Q: The target is a DUF3883 domain-containing protein from Limosilactobacillus reuteri: MTGLQGEHFVMKYERNQLKGYKKLQHKIEQVSVTKGDGLGFDVLSFNTDGSEKHIEVKTTTDKKNTPFHISQNELLYSKEESSSYWLYRVYDLNGDPKIKKYHGNLENYFSFTPTSYISSEKETR

The starting minibinder is: DEELDKILLKLISIYNNAIDDAATDIDLLEDAKESGSMPKKEAEYLISEYKSLKSSLESVEKALKSAYKANQ

Co-folded model of the target and the binder:
């Protein structure tokens, strides 16, 4: 619920940012809904030159610096697609929601603490 | 004309991204000041300089948007 509400807020924000650029505005897409979670970002938007913005949305009802979860695949995506990748932190969601934006490789902005592990059975000999 | 439009749209994109980057840097500096990880006077100086930069970038973006609209 919170995540989808944040994505909706970002969709509205991005449509407003491209007011006056209708060709691009109409192409904005909530890809987390239309194409699923496998792409590594939630919202497809555009710069005015037509280049793509690949926006990951992390939402909280709390303060802007509230920790958030990110997968290794999402972090890797921010590194490999750094020119197009954006993280939008939507915060104070139930009050006066705002967006804090980060462009490119997330390692430039955050410290990461591992919280889960992928396990596999050891190879037999 | 189409070539002028392409140039204006590219420049608008560049300035918009620079404005967003400056806003992020200001916010990181505000956090550093609040946490005490940077001396308060140094943080205040840099925040002031980055806010001035952001304002200048916004003025240019506004002029570019006006030129684009006028060329439509």
């Amino acid at each position: 619920m919170t995540g989808l509400q944040g994505e909706h807020f970002v969709m509205k924000y991005e449509r407003n940012q491209l007011k006056g650029y209708k060709k691009l505005q109409h192409k904005i897409e909530q890809v987390s809904v239309t194409k699923g979670d496998g792409l590594g970002f939630d919202v497809l938007s555009f710069n005015t030159d037509g280049s793509e913005k690949h926006i990951e949305v992390k939402t909280t009802t709390d303060k802007k610096n509230t920790p958030f979860h990110i997968s290794q695949n999402e972090l890797l995506y921010s590194k490999e697609e750094s020119s197009s990748y954006w993280l939008y932190r939507v915060y104070d969601l139930n009050g006066d929601p705002k967006i804090k934006k980060y462009h490119g490789n997330l390692e430039n902005y955050f410290s990461f603490t591992p919280t889960s592990y992928i396990s596999s059975e050891k190879e037999t000999r | 004309d189409e070539e002028l439009d392409k140039i204006l749209l590219k420049l608008i994109s560049i300035y918009n991204n620079a404005i967003d980057d400056a806003a992020t840097d200001i916010d990181l500096l505000e956090d550093a000041k609040e946490s005490g990880s940077m001396p308060k006077k140094e943080a205040e100086y840099l925040i002031s300089e980055y806010k001035s930069l952001k304002s200048s970038l916004e003025s240019v973006e506004k002029a570019l948007k006006s030129a684009y609209k006028a060329n439509q």

A: The structures here are computed, not measured, so every effect on binding is a prediction.

Q: Thr24, in the binder's first helix, hydrogen-bonds to the backbone of target Lys101 and packs against target Tyr102 and Tyr109. What does Thr24Gln do?

A: The predicted effect is strongly negative, and no reliable complex emerges. Glutamine's polar group sits farther out than threonine's hydroxyl, so it may overshoot the backbone.

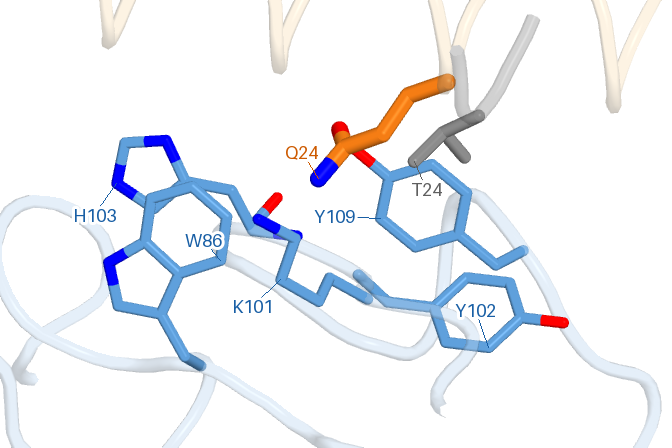
Thr24Gln near target Trp86, Lys101, Tyr102, His103 and Tyr109, with the old side chain gray, the new one orange and target residues blue. Throughout, dashed lines are the polar contacts of just the one model drawn; the text goes by what most predictions agree on, which may be fewer bonds.

Q: Binder Leu9, earlier in that helix, rests on target Tyr21 and Thr48, with a backbone hydrogen bond to the latter. What about Leu9Gln?

A: It is expected to be a much weaker binder, with an uncertain pose. A polar amide is probably a poor substitute for leucine against an aromatic ring.

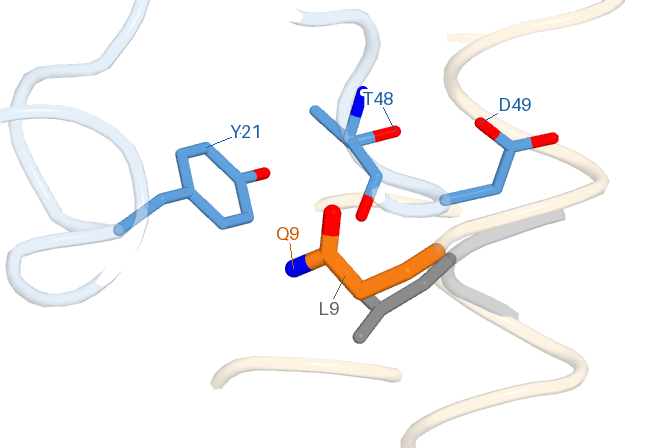
Leu9Gln, overlaid on the baseline pose, near target Tyr21, Thr48 and Asp49.

Q: Binder Ser13 has a backbone hydrogen bond with target Thr48 and touches target Asp49. Binder Asp27 lies against target Lys100, while binder Asp31 forms salt bridges with target Lys64 and Lys100 and a hydrogen bond with target Asn65. How does Ser13Asn+Asp27Gln+Asp31Trp fare?

A: It is computed to be highly unfavorable, without a dependable pose. Removing two acids beside the lysines could contribute, as could added bulk, but the edits cannot be separated.

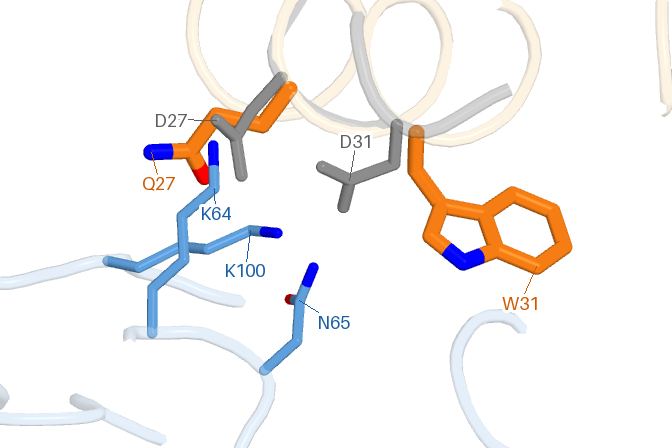
Asp31Trp and Asp27Gln, overlaid on the baseline pose, near target Lys64, Asn65 and Lys100.

Q: And Ser13Phe alone, where the serine meets the target's Thr48 and Asp49 loop?

A: This is predicted to impair binding severely, leaving the binder's placement unclear. The helix likely runs too close to the loop to admit a ring.

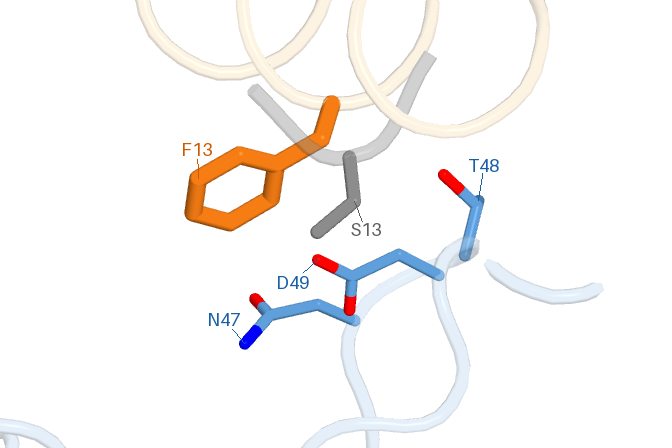
Ser13Phe near target Asn47, Thr48 and Asp49.

Q: Beside binder Leu9 and its contacts with target Tyr21 and Thr48, binder Lys10 forms a salt bridge with target Asp49, and binder Ile12 leans on target Thr48. What happens with Leu9Glu+Lys10Gly+Ile12Ser?

A: A far weaker binder is expected, and no convincing pose appears. The variant gives up two hydrophobic side chains and a charge pair, and glycine tends to loosen helices. Any of these could matter.

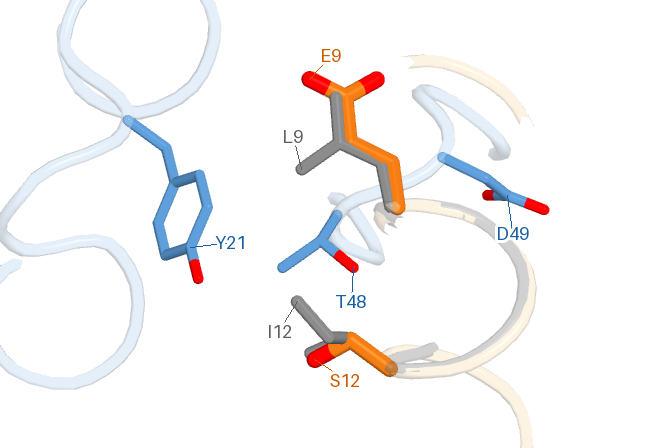
Leu9Glu and Ile12Ser, overlaid on the baseline pose, near target Tyr21, Thr48 and Asp49.

Q: What about Asp31Leu, replacing the acid that engages target Lys64, Lys100 and Asn65?

A: The predicted effect is negative, and the pose is doubtful. Leucine can neither pair with lysine's charge nor hydrogen-bond through its side chain, which probably suits this polar patch poorly.

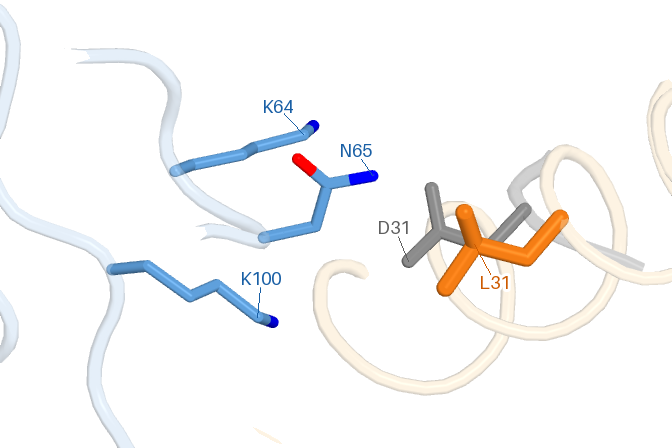
Asp31Leu near target Lys64, Asn65 and Lys100.

Q: Binder Leu28, one helical turn back, packs against target Tyr109. How does Leu28Asn do?

A: It is predicted to improve binding greatly and becomes the baseline. Asn28 trades the tyrosine contact for a hydrogen bond to target Lys100, and binder Asn17 now rests on target Trp86. An amide may suit the nearby lysine better, perhaps letting the helix settle differently.

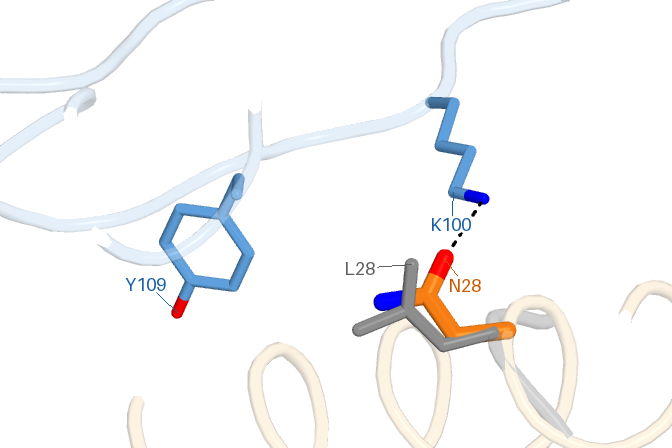
Leu28Asn near target Lys100 and Tyr109.

Q: In this baseline, binder Thr24 still bonds to the target's Lys101 backbone and touches its Tyr102. What does Thr24Asp do?

A: The edit is computed to be very unfavorable, with no trustworthy pose. Aspartate is short, but charged and without a hydroxyl. Taken with glutamine, it suggests that this site needs threonine's particular shape and bonding.

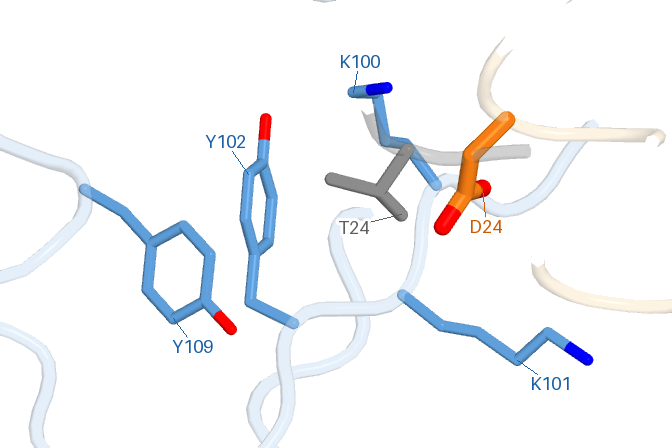
Thr24Asp near target Lys100, Lys101, Tyr102 and Tyr109.

Q: Binder Asp21, midway along the first helix, only grazes target Trp86 and His103. What about Asp21Tyr?

A: Predicted binding is essentially unchanged, so the baseline stays. The tyrosine packs against both rings and hydrogen-bonds to target His103, yet these contacts bring no clear gain.

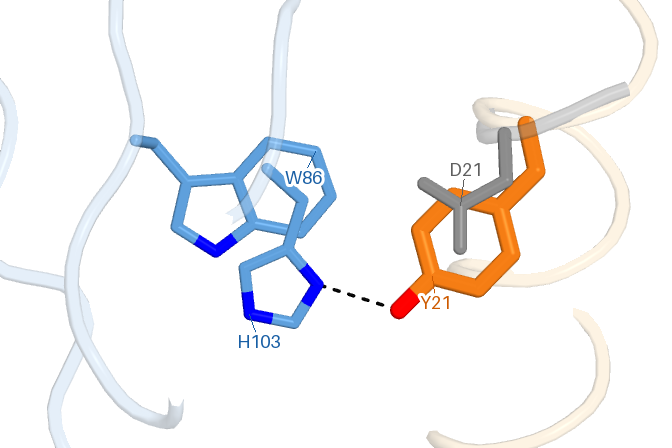
Asp21Tyr near target Trp86 and His103.

Q: Binder Asn16 hardly reaches target Gln17, binder Asp21 skims the same two rings, and binder Asp27 now forms salt bridges with target Lys64 and Lys100. How does Asn16Arg+Asp21Tyr+Asp27Ser fare?

A: It is expected to be a stronger binder, and all three edits enter the baseline. Arg16 reaches the backbone of target Gln17 with a hydrogen bond, Tyr21 engages target Trp86 and His103 as before, and Ser27 hydrogen-bonds to both lysines. Since the tyrosine alone was neutral, the gain probably involves the other edits or the combination.

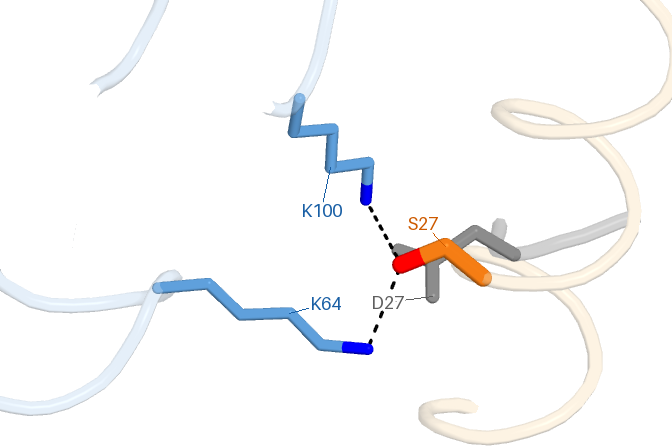
Asp27Ser near target Lys64 and Lys100.

Q: Binder Leu9 contacts target Tyr21 and Thr48, binder Asn17 touches target Trp86, and binder Ser27 bonds to the two target lysines. What comes of Leu9Thr+Asn17Phe+Ser27Asp?

A: The predicted effect is heavily negative. Phe17 packs against target Asn47, Trp86 and His103, and Asp27 regains its salt bridges, but Thr9 keeps only target Thr48. Binder Arg16 loses its hydrogen bond and approaches the like-charged target Lys101, while binder Tyr21 leaves target Trp86. These losses may outweigh the additions, though no single edit can be blamed.

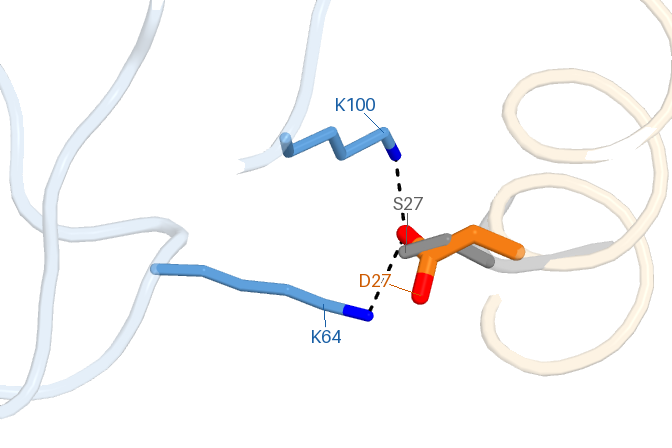
Ser27Asp near target Lys64 and Lys100.

Q: Binder Asp20 packs against target Trp86 and forms a salt bridge with target Lys101. What about Leu9His+Asp20Ser+Thr24Ile, which also alters the contacts with target Tyr21 and Thr48 and the bond to the target's Lys101 backbone?

A: Binding is predicted to be badly impaired, and the pose is unresolved. Serine lacks the charge, isoleucine lacks the hydroxyl, and histidine is more polar than leucine, so several anchors may weaken together.

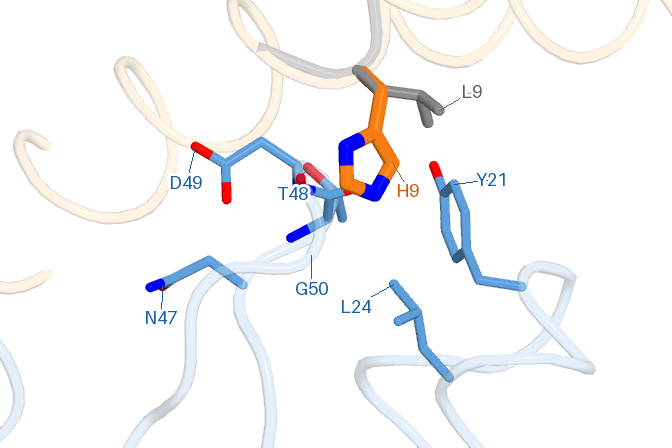
Leu9His, overlaid on the baseline pose, near target Tyr21, Leu24, Asn47, Thr48, Asp49 and Gly50.

Q: Tyr68, in the binder's second helix, joins binder Leu9 against target Tyr21, while binder Ser27 bonds to target Lys64 and Lys100. How does Leu9His+Ser27Trp+Tyr68Asp do?

A: It is computed to be strongly unfavorable, with no credible placement. Target Tyr21 loses both hydrophobic partners, and tryptophan may crowd the lysines. Their separate effects are unknown.

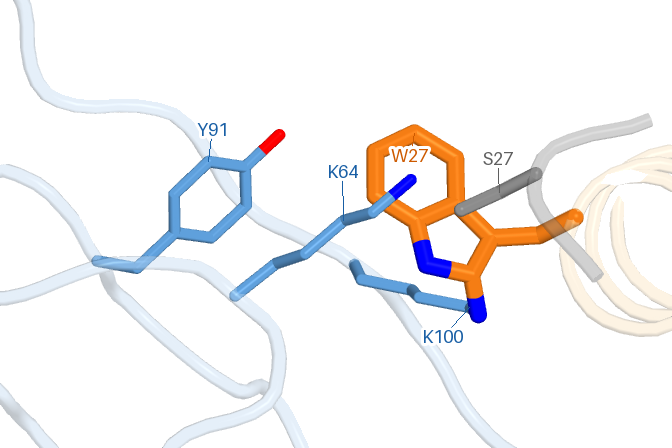
Ser27Trp near target Lys64, Tyr91 and Lys100.

Q: Binder Arg16 bonds to the target's Gln17 backbone, binder Tyr21 to its His103 while touching its Trp86, and binder Ser27 to its lysines. What about Arg16Gly+Tyr21Asp+Ser27Asp?

A: A weaker binder is expected. Gly16 makes no lasting contact, and Asp21 barely reaches the rings. Asp27 pairs with both lysines, but binder Asp31 loses its bridge to target Lys100, hinting that the acids compete. This largely undoes the earlier triple edit and supports that set as a group.

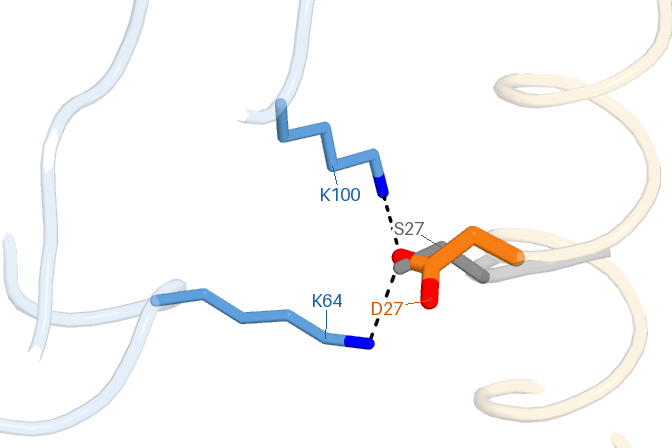
Ser27Asp near target Lys64 and Lys100.

Q: What does Asn17Val do, where the asparagine rests on target Trp86?

A: The predicted effect is about neutral, and the edit is not kept. Valine, similar in size, preserves that contact. Binder Arg16 loses its hydrogen bond and binder Tyr21 its contact with target Trp86, so neither interaction seems essential.

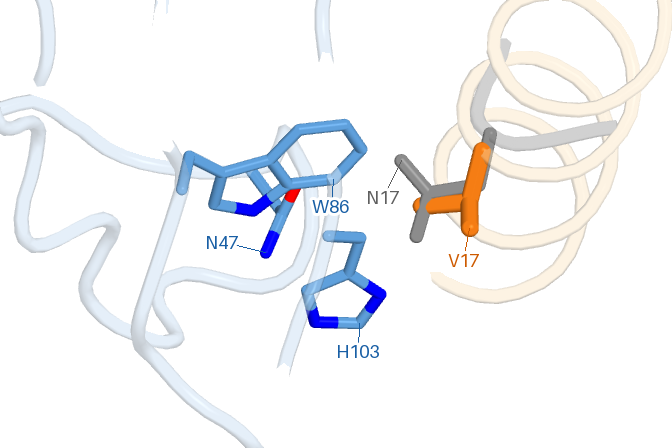
Asn17Val near target Asn47, Trp86 and His103.

Q: Binder Ser13 still sits against target Thr48 and Asp49. How about Ser13Lys?

A: It is predicted to impair binding sharply, with no well-defined pose. Lysine could in principle pair with the aspartate but, as with phenylalanine, there is probably too little room.

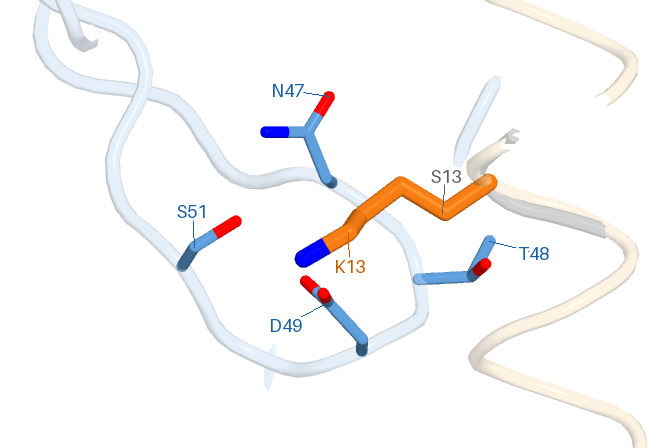
Ser13Lys, overlaid on the baseline pose, near target Asn47, Thr48, Asp49 and Ser51.

Q: Val60, in the binder's second helix, has no consistent target contact. What does Val60Thr do?

A: Computed binding stays about level, and the baseline stands. The similarly shaped threonine also remains clear of the target, although binder Arg16 gains a contact with target Thr48.

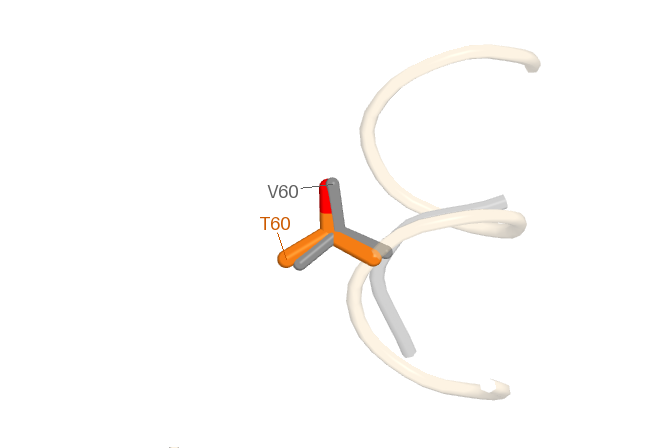
Val60Thr, with no target residue close enough to draw.

Q: Binder Lys65, farther along that helix, just brushes target Tyr21. What about Lys65Ala?

A: The edit is computed to be favorable and joins the baseline. Alanine also scarcely touches the tyrosine. Binder Arg16 packs against target Thr48, but it did so in the neutral Val60Thr variant too, so the contacts do not explain the gain. Alanine's preference for helices might help.

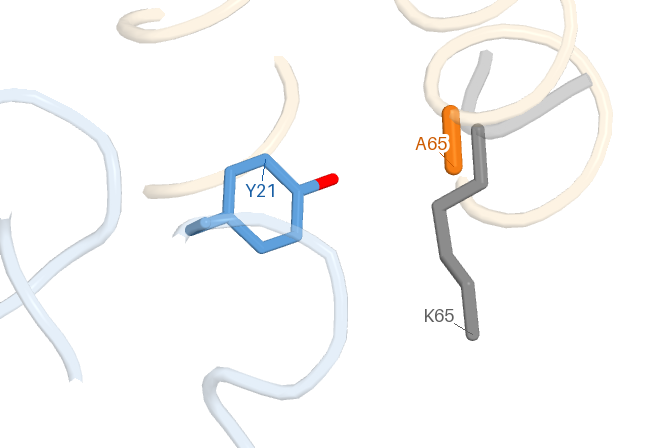
Lys65Ala near target Tyr21.

Q: Binder Asp31 bridges target Lys64 and Lys100 and hydrogen-bonds to target Asn65. How does Asp31Glu fare?

A: No real change in binding is predicted, so aspartate stays. Glutamate keeps both salt bridges and packs against target Lys64, but loses the bond to target Asn65. Given the leucine result, charge appears to matter more here than length.

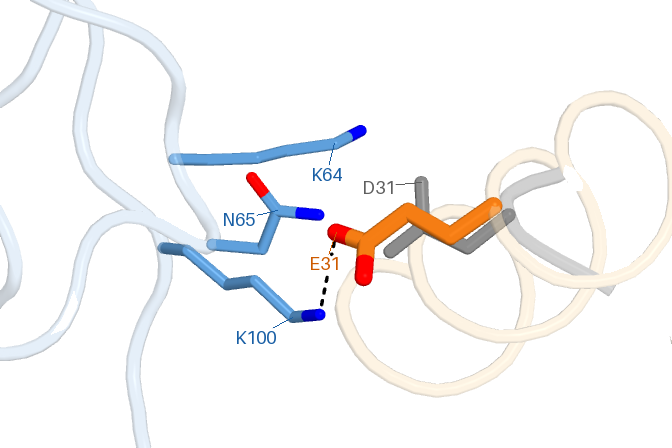
Asp31Glu near target Lys64, Asn65 and Lys100.

Q: Which design is best overall?

A: The one carrying Asn16Arg+Asp21Tyr+Asp27Ser+Leu28Asn+Lys65Ala is expected to be a much stronger binder than the start, and its modelled interface is confident.

Its sequence is: DEELDKILLKLISIYRNAIDYAATDISNLEDAKESGSMPKKEAEYLISEYKSLKSSLESVEKALASAYKANQ

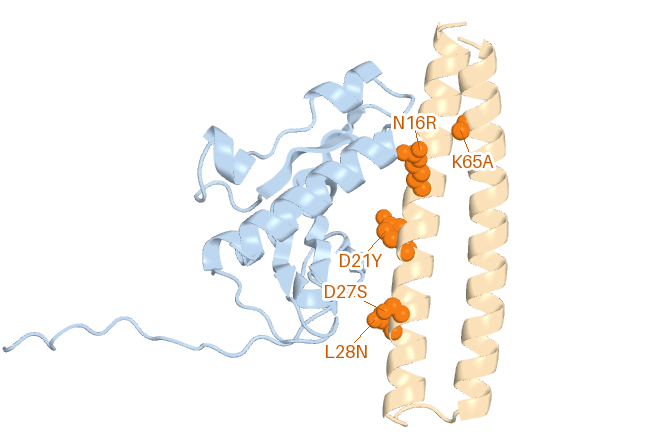
The final complex, with the target pale blue, the binder pale orange and side chains that differ from the start as orange spheres.

Q: What does this target want from a binder?

A: The predictions favor one long helix with distinct chemistry along its length. At one end, they favor hydrophobic Leu9 against target Tyr21 and Thr48, and small Ser13 beside the target's Asp49 loop. Binder Lys10, Ile12 and Tyr68 support this patch, though none was changed alone.

In the middle, they favor binder Thr24 bonding to the target's Lys101 backbone, with binder Asp20 pairing with that lysine's charge. Binder position 17 accepts asparagine or valine against target Trp86.

At the other end, target Lys64 and Lys100 are best served by polar partners: an acid at binder position 31 and asparagine at 28, the clearest single gain. Binder Arg16, Tyr21 and Ser27 are favored as a set, and Ala65 for reasons that remain unclear.

The predictions argue against polar replacements at binder position 9, bulk at 13, swapping out Thr24, and hydrophobic residues at 31. Extra contacts or salt bridges alone do not guarantee stronger predicted binding.